# Editing a nanobody against an ACT domain protein

Our starting design is a nanobody of 125 residues, modelled with its CDR3 loop lying across the strands of an ACT domain-containing protein from Baileyella intestinalis.

The target, possibly one domain of that protein: MRAIISVIGKDEIGILAKVSGLCAEKKANIVAVTQSVVEGYFSMTMIIQVEDMTCTIGELQNLLDERLPETKNRVMHEDIFYEMHRI

The starting nanobody: EVQLQASGGGFVQPGGSLRLSCAASGYTLENLDIGWFRQAPGKEREFVSAIDGDSSGTTYYADSVKGRFTISRDNSKNTVYLQMNSLRAEDTATYYCAIGMIFDGLLFGQKVDKWGQGTQVTVSS

Structure prediction before any mutation:
């Protein structure tokens, strides 16, 4: 089972390190990372494995919001993400 | 499967009002950032309004609609609304709702997760 972490911020400084560090802390394995600039803002999408994760997706969302208060963060089950539509 | 359907469009005279609804099936809109966009013939799709999914429920509006349009959310009906008052001819467009992410007052069209099917609003005398 996998989940999608989405992050939007004004710059990229430290974001990957903070997100990947939290993933390691919660035993969520990182499968893929994509980064881009969207209308002048940094955007990151990360696919993680959650089978062995030590918290819920909702708890991970809350921790991301706490540790990255200057970014917009969202954690969603992969199936729901792809069901919504992807390009 | 997730589907979004915008409804409530129609013909209205200048100065009139309409209320659009964005209803989801297959998934809950609760805690999601939802926005409204519109596209007039021959123009690019443009941002109209958005509502943050967090507990604050912060709302955002394009300058062209501030004071006239109000976005709201009813989680018990899994629906987001756009109340459009004081309608003008330039508001004529197909209106779309979308699931995406809001940052710094912007809902990024390039990062929309799901577009709804549109509803036509026509403002003419």

Every structure and every change in binding here comes from computation, not from the bench. Numbering runs sequentially along each chain, without an antibody scheme.

In CDR3, the binder's M101, F103 and F108 gather around the target's I8, while D104 hydrogen-bonds to the target's Y41. Binder acids meet target bases: D33 and D52 pair with K72, and D113 with R74. Alongside, the binder's V2, Y27, I99, D113 and K114 surround M84 on a target helix.

Each trial edits the best design so far, and its edits carry forward only if it beats that design.

## Trial 1: I99F+F103H

We begin in CDR3, where I99 rests on the target's M84 and F103 nestles among the target's I8, G9, K10, Y41, T71 and K72. Versus the starting design, this variant is probably a far weaker binder. It has no reliable pose, so we cannot read its contacts. Histidine may be too polar, or phenylalanine too bulky.

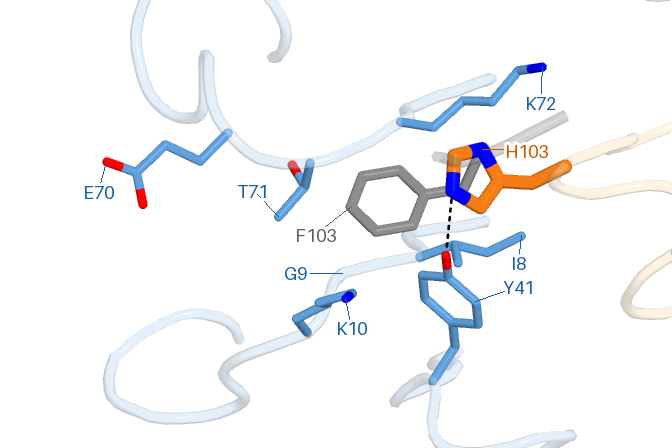
F103H near the target's I8, Y41 and K72, with the old side chain gray, the new one orange and target residues blue. The close-ups each come from a single predicted structure, whose polar contacts are dashed; the text counts only contacts that most of the models share.

## Trial 2: L32V+D33N

In CDR1, L32 only grazes the target's M76 and M84, while D33 forms a salt bridge with the target's K72. Our model suggests that the pair severely hinders recognition of the target. No dependable pose emerges. Asparagine keeps aspartate's shape without its charge, so losing the salt bridge is a plausible cause, though the shorter valine may contribute.

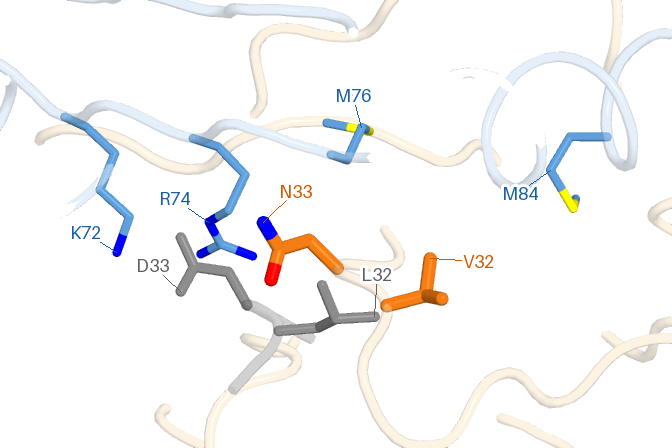
L32V and D33N with the target's K72, R74, M76 and M84.

## Trial 3: I99R+D104N

Here I99 lies against the target's M84, and D104 both touches and hydrogen-bonds to the target's Y41. With these edits, predicted binding weakens sharply, and the placement is uncertain. Arginine brings a charge to a greasy contact, which may suit it poorly, but we cannot separate that from neutralizing D104.

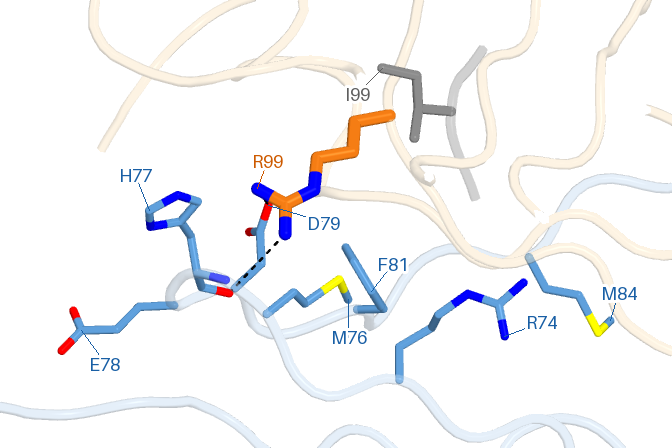
I99R with the target's R74, M76, F81 and M84.

## Trial 4: Y27G+F103Y

Y27 in CDR1 covers the target's I80 and M84, and F103 occupies its site by the target's I8 and Y41. The computed outcome is a loss of binding.

Y103 keeps the old ring's contacts and adds a hydrogen bond to the backbone of the target's E70. But G27 has no lasting contact, the pose shifts, and the binder's V2 and I99 leave M84. Removing the side chain at 27 may loosen the hold on the helix.

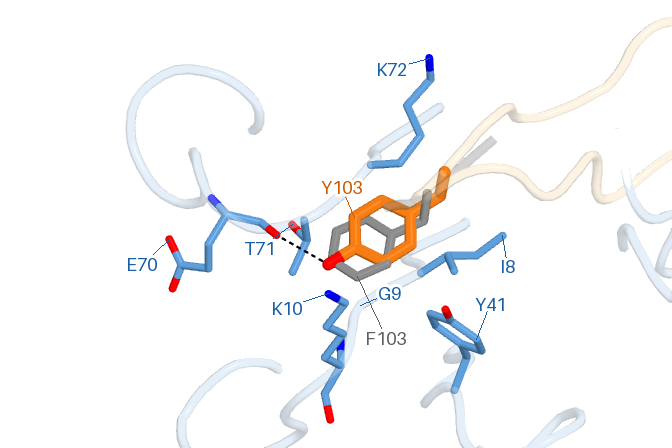
F103Y among the target's I8, K10, Y41, E70 and K72.

## Trial 5: L106T+D113S

In CDR3, L106 has no consistent partner, whereas D113 pairs with the target's R74 and touches M84. Introduced into the binder, these edits give a lower predicted affinity.

T106 just brushes the target's E39, and S113 its R86. In a shifted pose, the binder's D33 and D52 pair with R74, which suggests that D113 helps set the alignment of the two proteins.

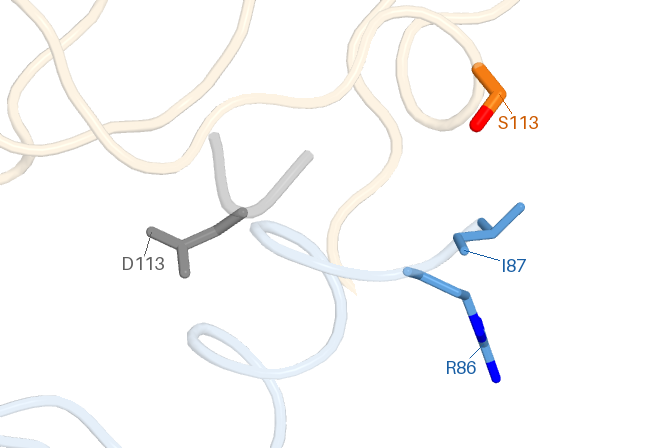
D113S near the target's R86 and I87, with the old binder laid onto the new pose.

## Trial 6: M101Y+K111L

M101 reaches across the target's S6, I8, K72, N73 and R74, and K111, also in CDR3, leans on the target's V38. Per the model, the pair probably lowers affinity by a wide margin.

Y101 hydrogen-bonds to R74 but gives up S6 and N73, while L111 adds I8. Nearby, the binder's F103 loses the target's K10 and T71. A rigid ring replacing flexible methionine may unsettle its neighbors, so new contacts need not mean a better fit.

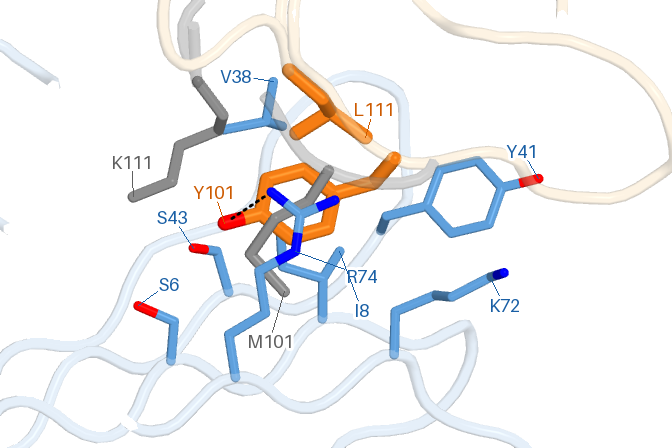
M101Y and K111L with the target's S6, I8, V38, K72 and R74.

## Trial 7: F103S+F108Y

Both phenylalanines touch the target's I8 and Y41, with F108 extending to its V38 and E39. Versus the best design so far, this variant is expected to bind much more weakly.

S103 hardly reaches the target's K72, Y108 keeps only Y41, and the binder's D104 loses its hydrogen bond. The likely trouble is that neither position now covers the hydrophobic I8.

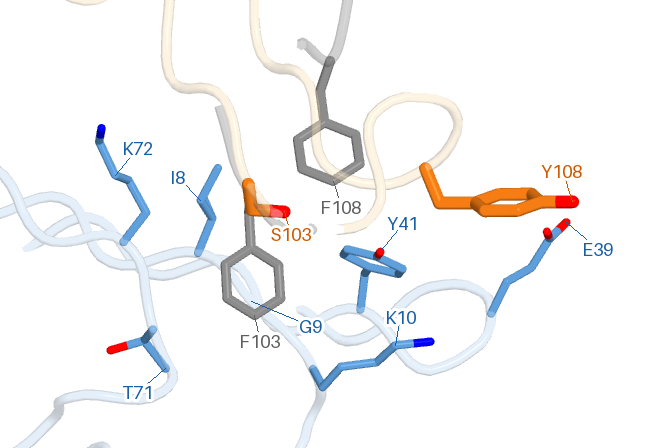
F103S and F108Y with the target's I8, K10, E39, Y41 and K72.

## Trial 8: D33Q+I102V

Both positions face the target's K72, D33 through its salt bridge and I102 through a glancing CDR3 contact. Our model suggests that the pair greatly hinders recognition, and it offers no trustworthy pose. For a second time a neutral amide replaces D33, which strengthens the case for charge here without isolating it.

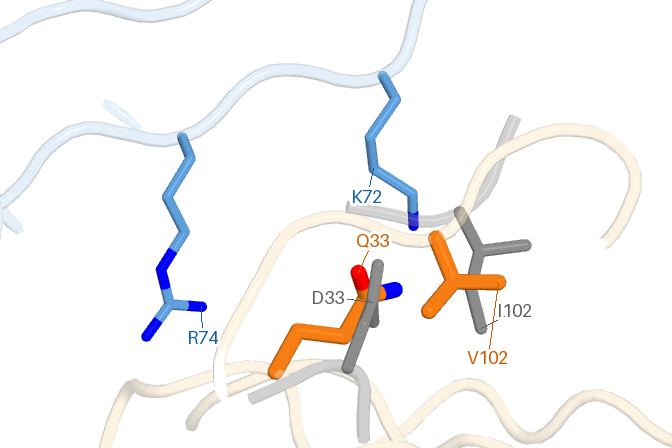
D33Q and I102V beside the target's K72 and R74.

## Trial 9: I99M+F103S

We return to I99, on the target's M84, and F103, beside the target's I8 and Y41. With these edits, modelled binding weakens dramatically, and no pose is convincing. Methionine remains hydrophobic, but serine cannot fill a ring's space. That makes F103S the natural suspect, although every variant that changes I99 has also fared badly.

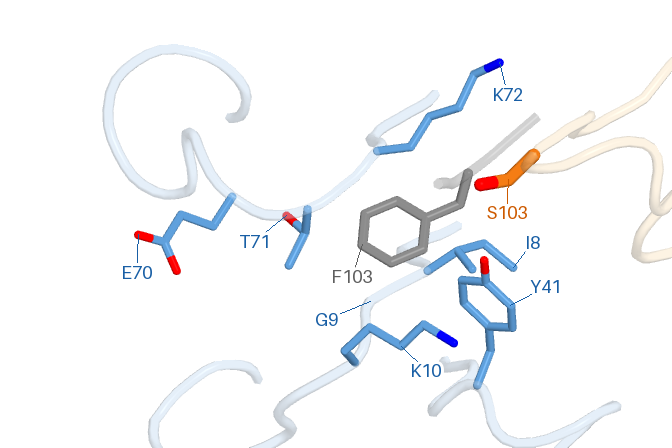
F103S with the target's I8, G9, K10, Y41, T71 and K72.

## Trial 10: Y27H+G109L

Y27 lies on the target's I80 and M84, and G109 in CDR3 scarcely meets the target's E39. The predicted outcome is a gain in binding, and both edits carry forward.

H27 keeps I80 and lets go of M84, while L109 still only skims E39. These contacts do not explain the gain. The smaller ring may fit the helix better, or replacing glycine may stiffen the loop.

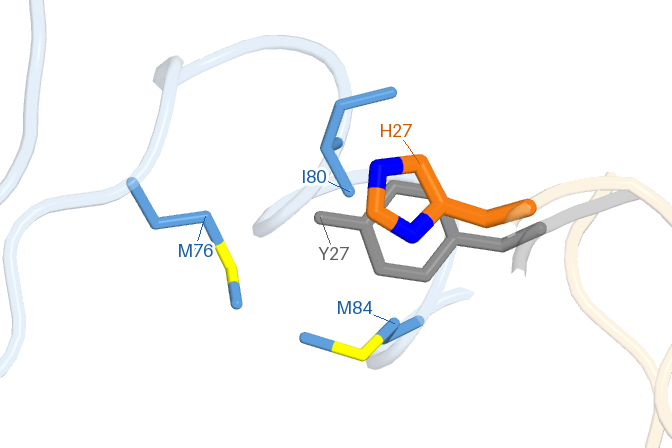
Y27H beside the target's M76, I80 and M84.

## Trial 11: Q110M+V112Y

These CDR3 residues make only light contact, Q110 with the target's V38 and E39, and V112 with its H85. Introduced into the binder, the edits give a severely compromised affinity in the prediction.

The binder adopts a different pose, with M110 on the target's E78 and Y112 on its E83. Even a lightly touching residue may matter for the loop's shape.

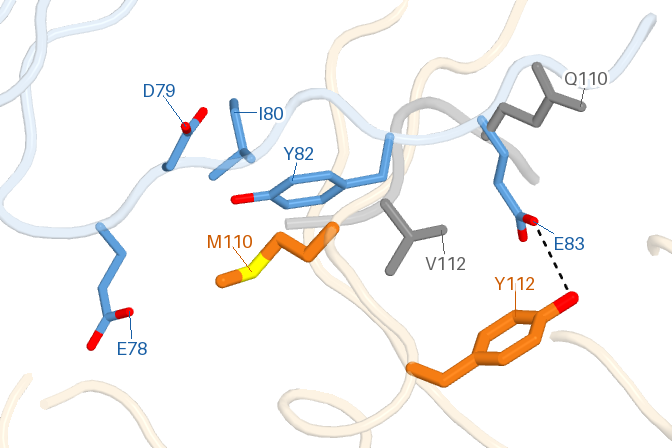
Q110M and V112Y near the target's E78, I80 and E83, with the old binder laid onto the new pose.

## Trial 12: Q110V+K114Y

Q110 again starts at the fringe of the target's V38 and E39. K114, in CDR3, lies on the target's M84 and hydrogen-bonds to the backbone of its R86. Per the model, the pair probably lowers affinity substantially.

The pose shifts: V110 lands on the target's I80, Y114 finds no stable partner, and the binder's V2 and H27 lose their helix contacts. Branched valine may distort the loop, or tyrosine may fit poorly against M84.

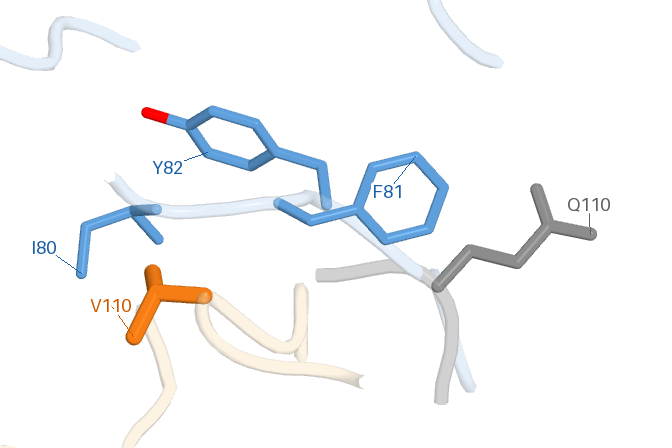
Q110V near the target's I80, F81 and Y82, with the old binder laid onto the new pose.

## Trial 13: D33E+D52L

D33 in CDR1 and D52 in CDR2 share the target's K72. Versus the best design so far, this variant is probably a much weaker binder.

E33 preserves its salt bridge, but L52 makes only faint contact with the lysine. One acid may not be enough, or the longer glutamate may hold K72 at an awkward distance.

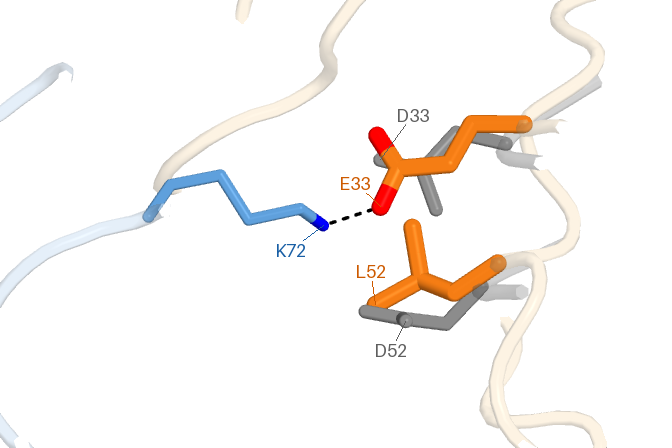
D33E and D52L around the target's K72.

## Trial 14: F108L+K114M

F108 now sits on the target's I8, E39 and Y41, and K114 on its M84, with the hydrogen bond to its R86 backbone. Our model suggests that the pair enhances recognition, so this becomes the best design so far.

L108 keeps the same partners with less bulk, and M114 stays on M84. The R86 hydrogen bond disappears, as does one from the binder's K111 to the target's S43. Better hydrophobic fit may outweigh those losses, though neither edit can be credited alone.

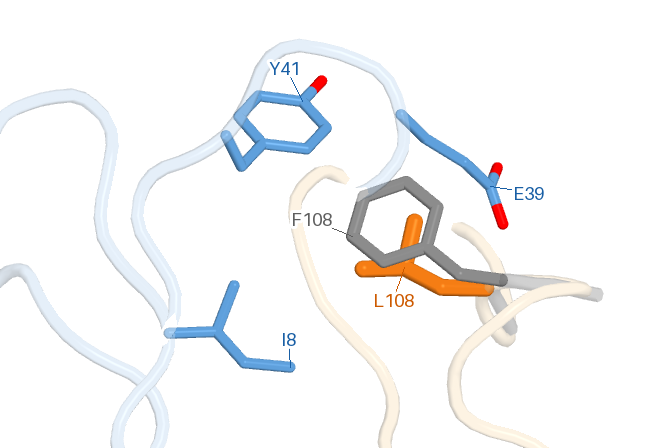
F108L against the target's I8, E39 and Y41.

## Trial 15: H27Y+L108F

These edits restore the starting residues, replacing H27, on the target's I80, and L108, on its I8, E39 and Y41. With them, predicted binding weakens steeply.

Y27 regains the target's M84, but F108 misses I8, and the backbones of the binder's L109 and Q110 lose their hydrogen bonds to E39. At least one of the smaller side chains evidently matters, perhaps by letting CDR3 settle against the target.

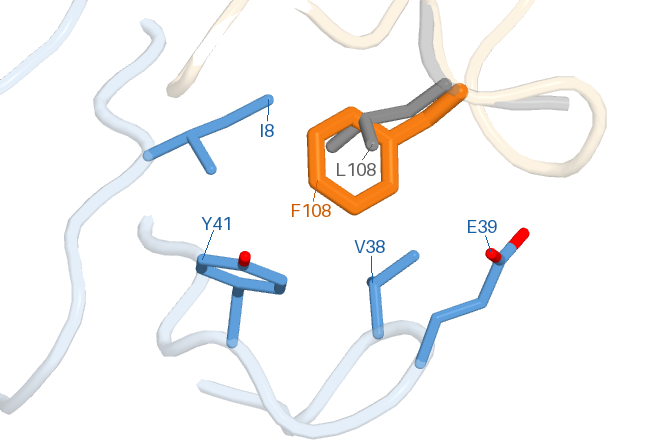
L108F with the target's I8, V38, E39 and Y41.

## Trial 16: H27D+D113M

H27 touches the target's I80. D113 pairs with the target's R74, contacts M84 and hydrogen-bonds to H85. The modelled outcome is a loss of binding.

In a shifted pose, D27 hydrogen-bonds to the target's H77, and M113 settles on its M76 and F81. The binder's F103 slips off the target's G9 and K10. The new hydrophobic contacts seem a poor trade for the salt bridge, though D27 may share the blame.

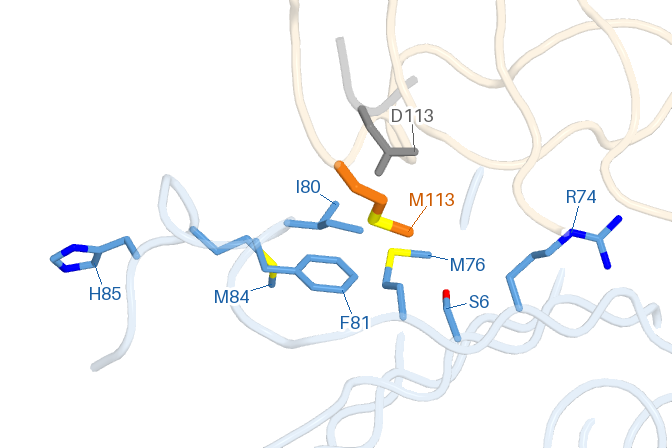
D113M with the target's R74, M76, F81, M84 and H85.

## Trial 17: D104E+D113F

D104 hydrogen-bonds to the target's Y41, and D113 links its R74 and H85. Introduced into the binder, these edits give a reduced computed affinity.

E104 keeps the hydrogen bond, while F113 meets the target's S6, M76, I80 and F81. The pose moves, taking the binder's I99 off M84. Again, extra packing apparently fails to replace the aspartate's polar contacts.

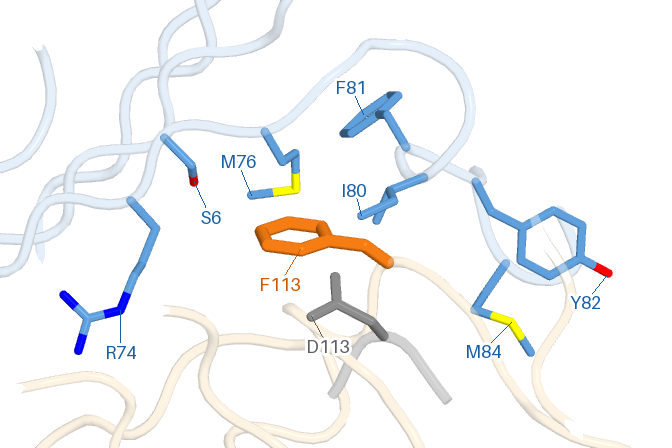
D113F among the target's S6, R74, M76, I80 and F81.

## Trial 18: G100D+D113N

G100 in CDR3 just skirts the target's R74, the salt-bridge partner of D113. Per the model, the pair probably lowers affinity a great deal.

D100 makes no persistent contact, and N113 only brushes the target's M84. The pose shifts, and the backbone hydrogen bonds to the target's E39 vanish. Moving the charge along the loop does not recreate the bridge, and losing glycine's flexibility may add strain.

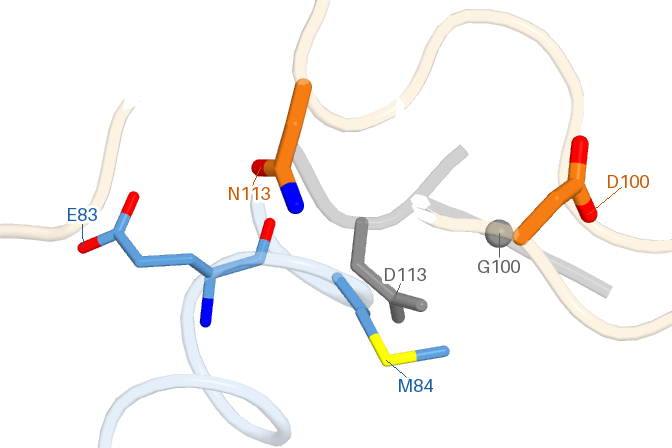
G100D and D113N with the target's E83 and M84, the old binder laid onto the new pose.

## Trial 19: F103I+D113Y

F103 spans the target's I8, G9, K10, Y41 and T71, while D113 holds its R74 and H85. Versus the best design so far, this variant is predicted to be far weaker.

I103 retains only I8 and Y41. Y113 hydrogen-bonds to the target's S6 and lies on its M76 and F81. As the pose shifts, the binder's L108 leaves I8 and Y41. Isoleucine probably lacks the ring's reach, and the salt bridge is gone too.

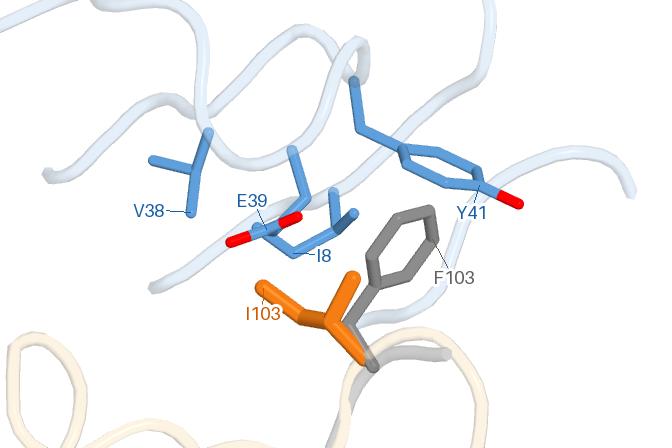
F103I near the target's I8, V38, E39 and Y41, with the old binder laid onto the new pose.

## What this target wants

The best design overall comes from trial 14 and carries Y27H+F108L+G109L+K114M. It is predicted to bind far better than the start, with a confidently modelled interface.

Its sequence: EVQLQASGGGFVQPGGSLRLSCAASGHTLENLDIGWFRQAPGKEREFVSAIDGDSSGTTYYADSVKGRFTISRDNSKNTVYLQMNSLRAEDTATYYCAIGMIFDGLLLLQKVDMWGQGTQVTVSS

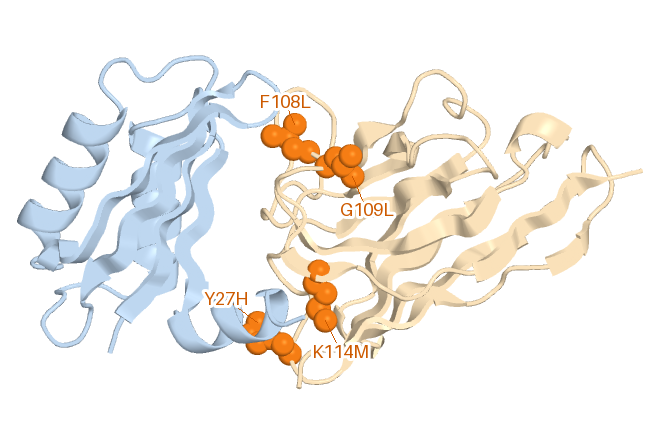
The whole final complex, with the target pale blue, the binder pale orange and side chains that differ from the start as orange spheres.

Because the edits come in pairs, advice on any single position is an inference. On the target's strands, the predictions favor hydrophobic cover for I8 from the binder's M101, F103 and L108, with the ring at 103 reaching furthest into the adjoining loops. The binder's D104 hydrogen-bonds to the target's Y41, and the backbones of L109 and Q110 to its E39.

They also favor aspartates facing the target's bases: binder positions 33 and 52 for K72, and 113 for R74. On the helix, they favor the binder's H27 against I80, and the nonpolar V2, I99 and M114 around M84.

The predictions argue against neutralizing those aspartates, shrinking the ring at 103, or restoring the larger rings at 27 and 108 together. Above all, they warn against new contacts that come at the price of moving the pose.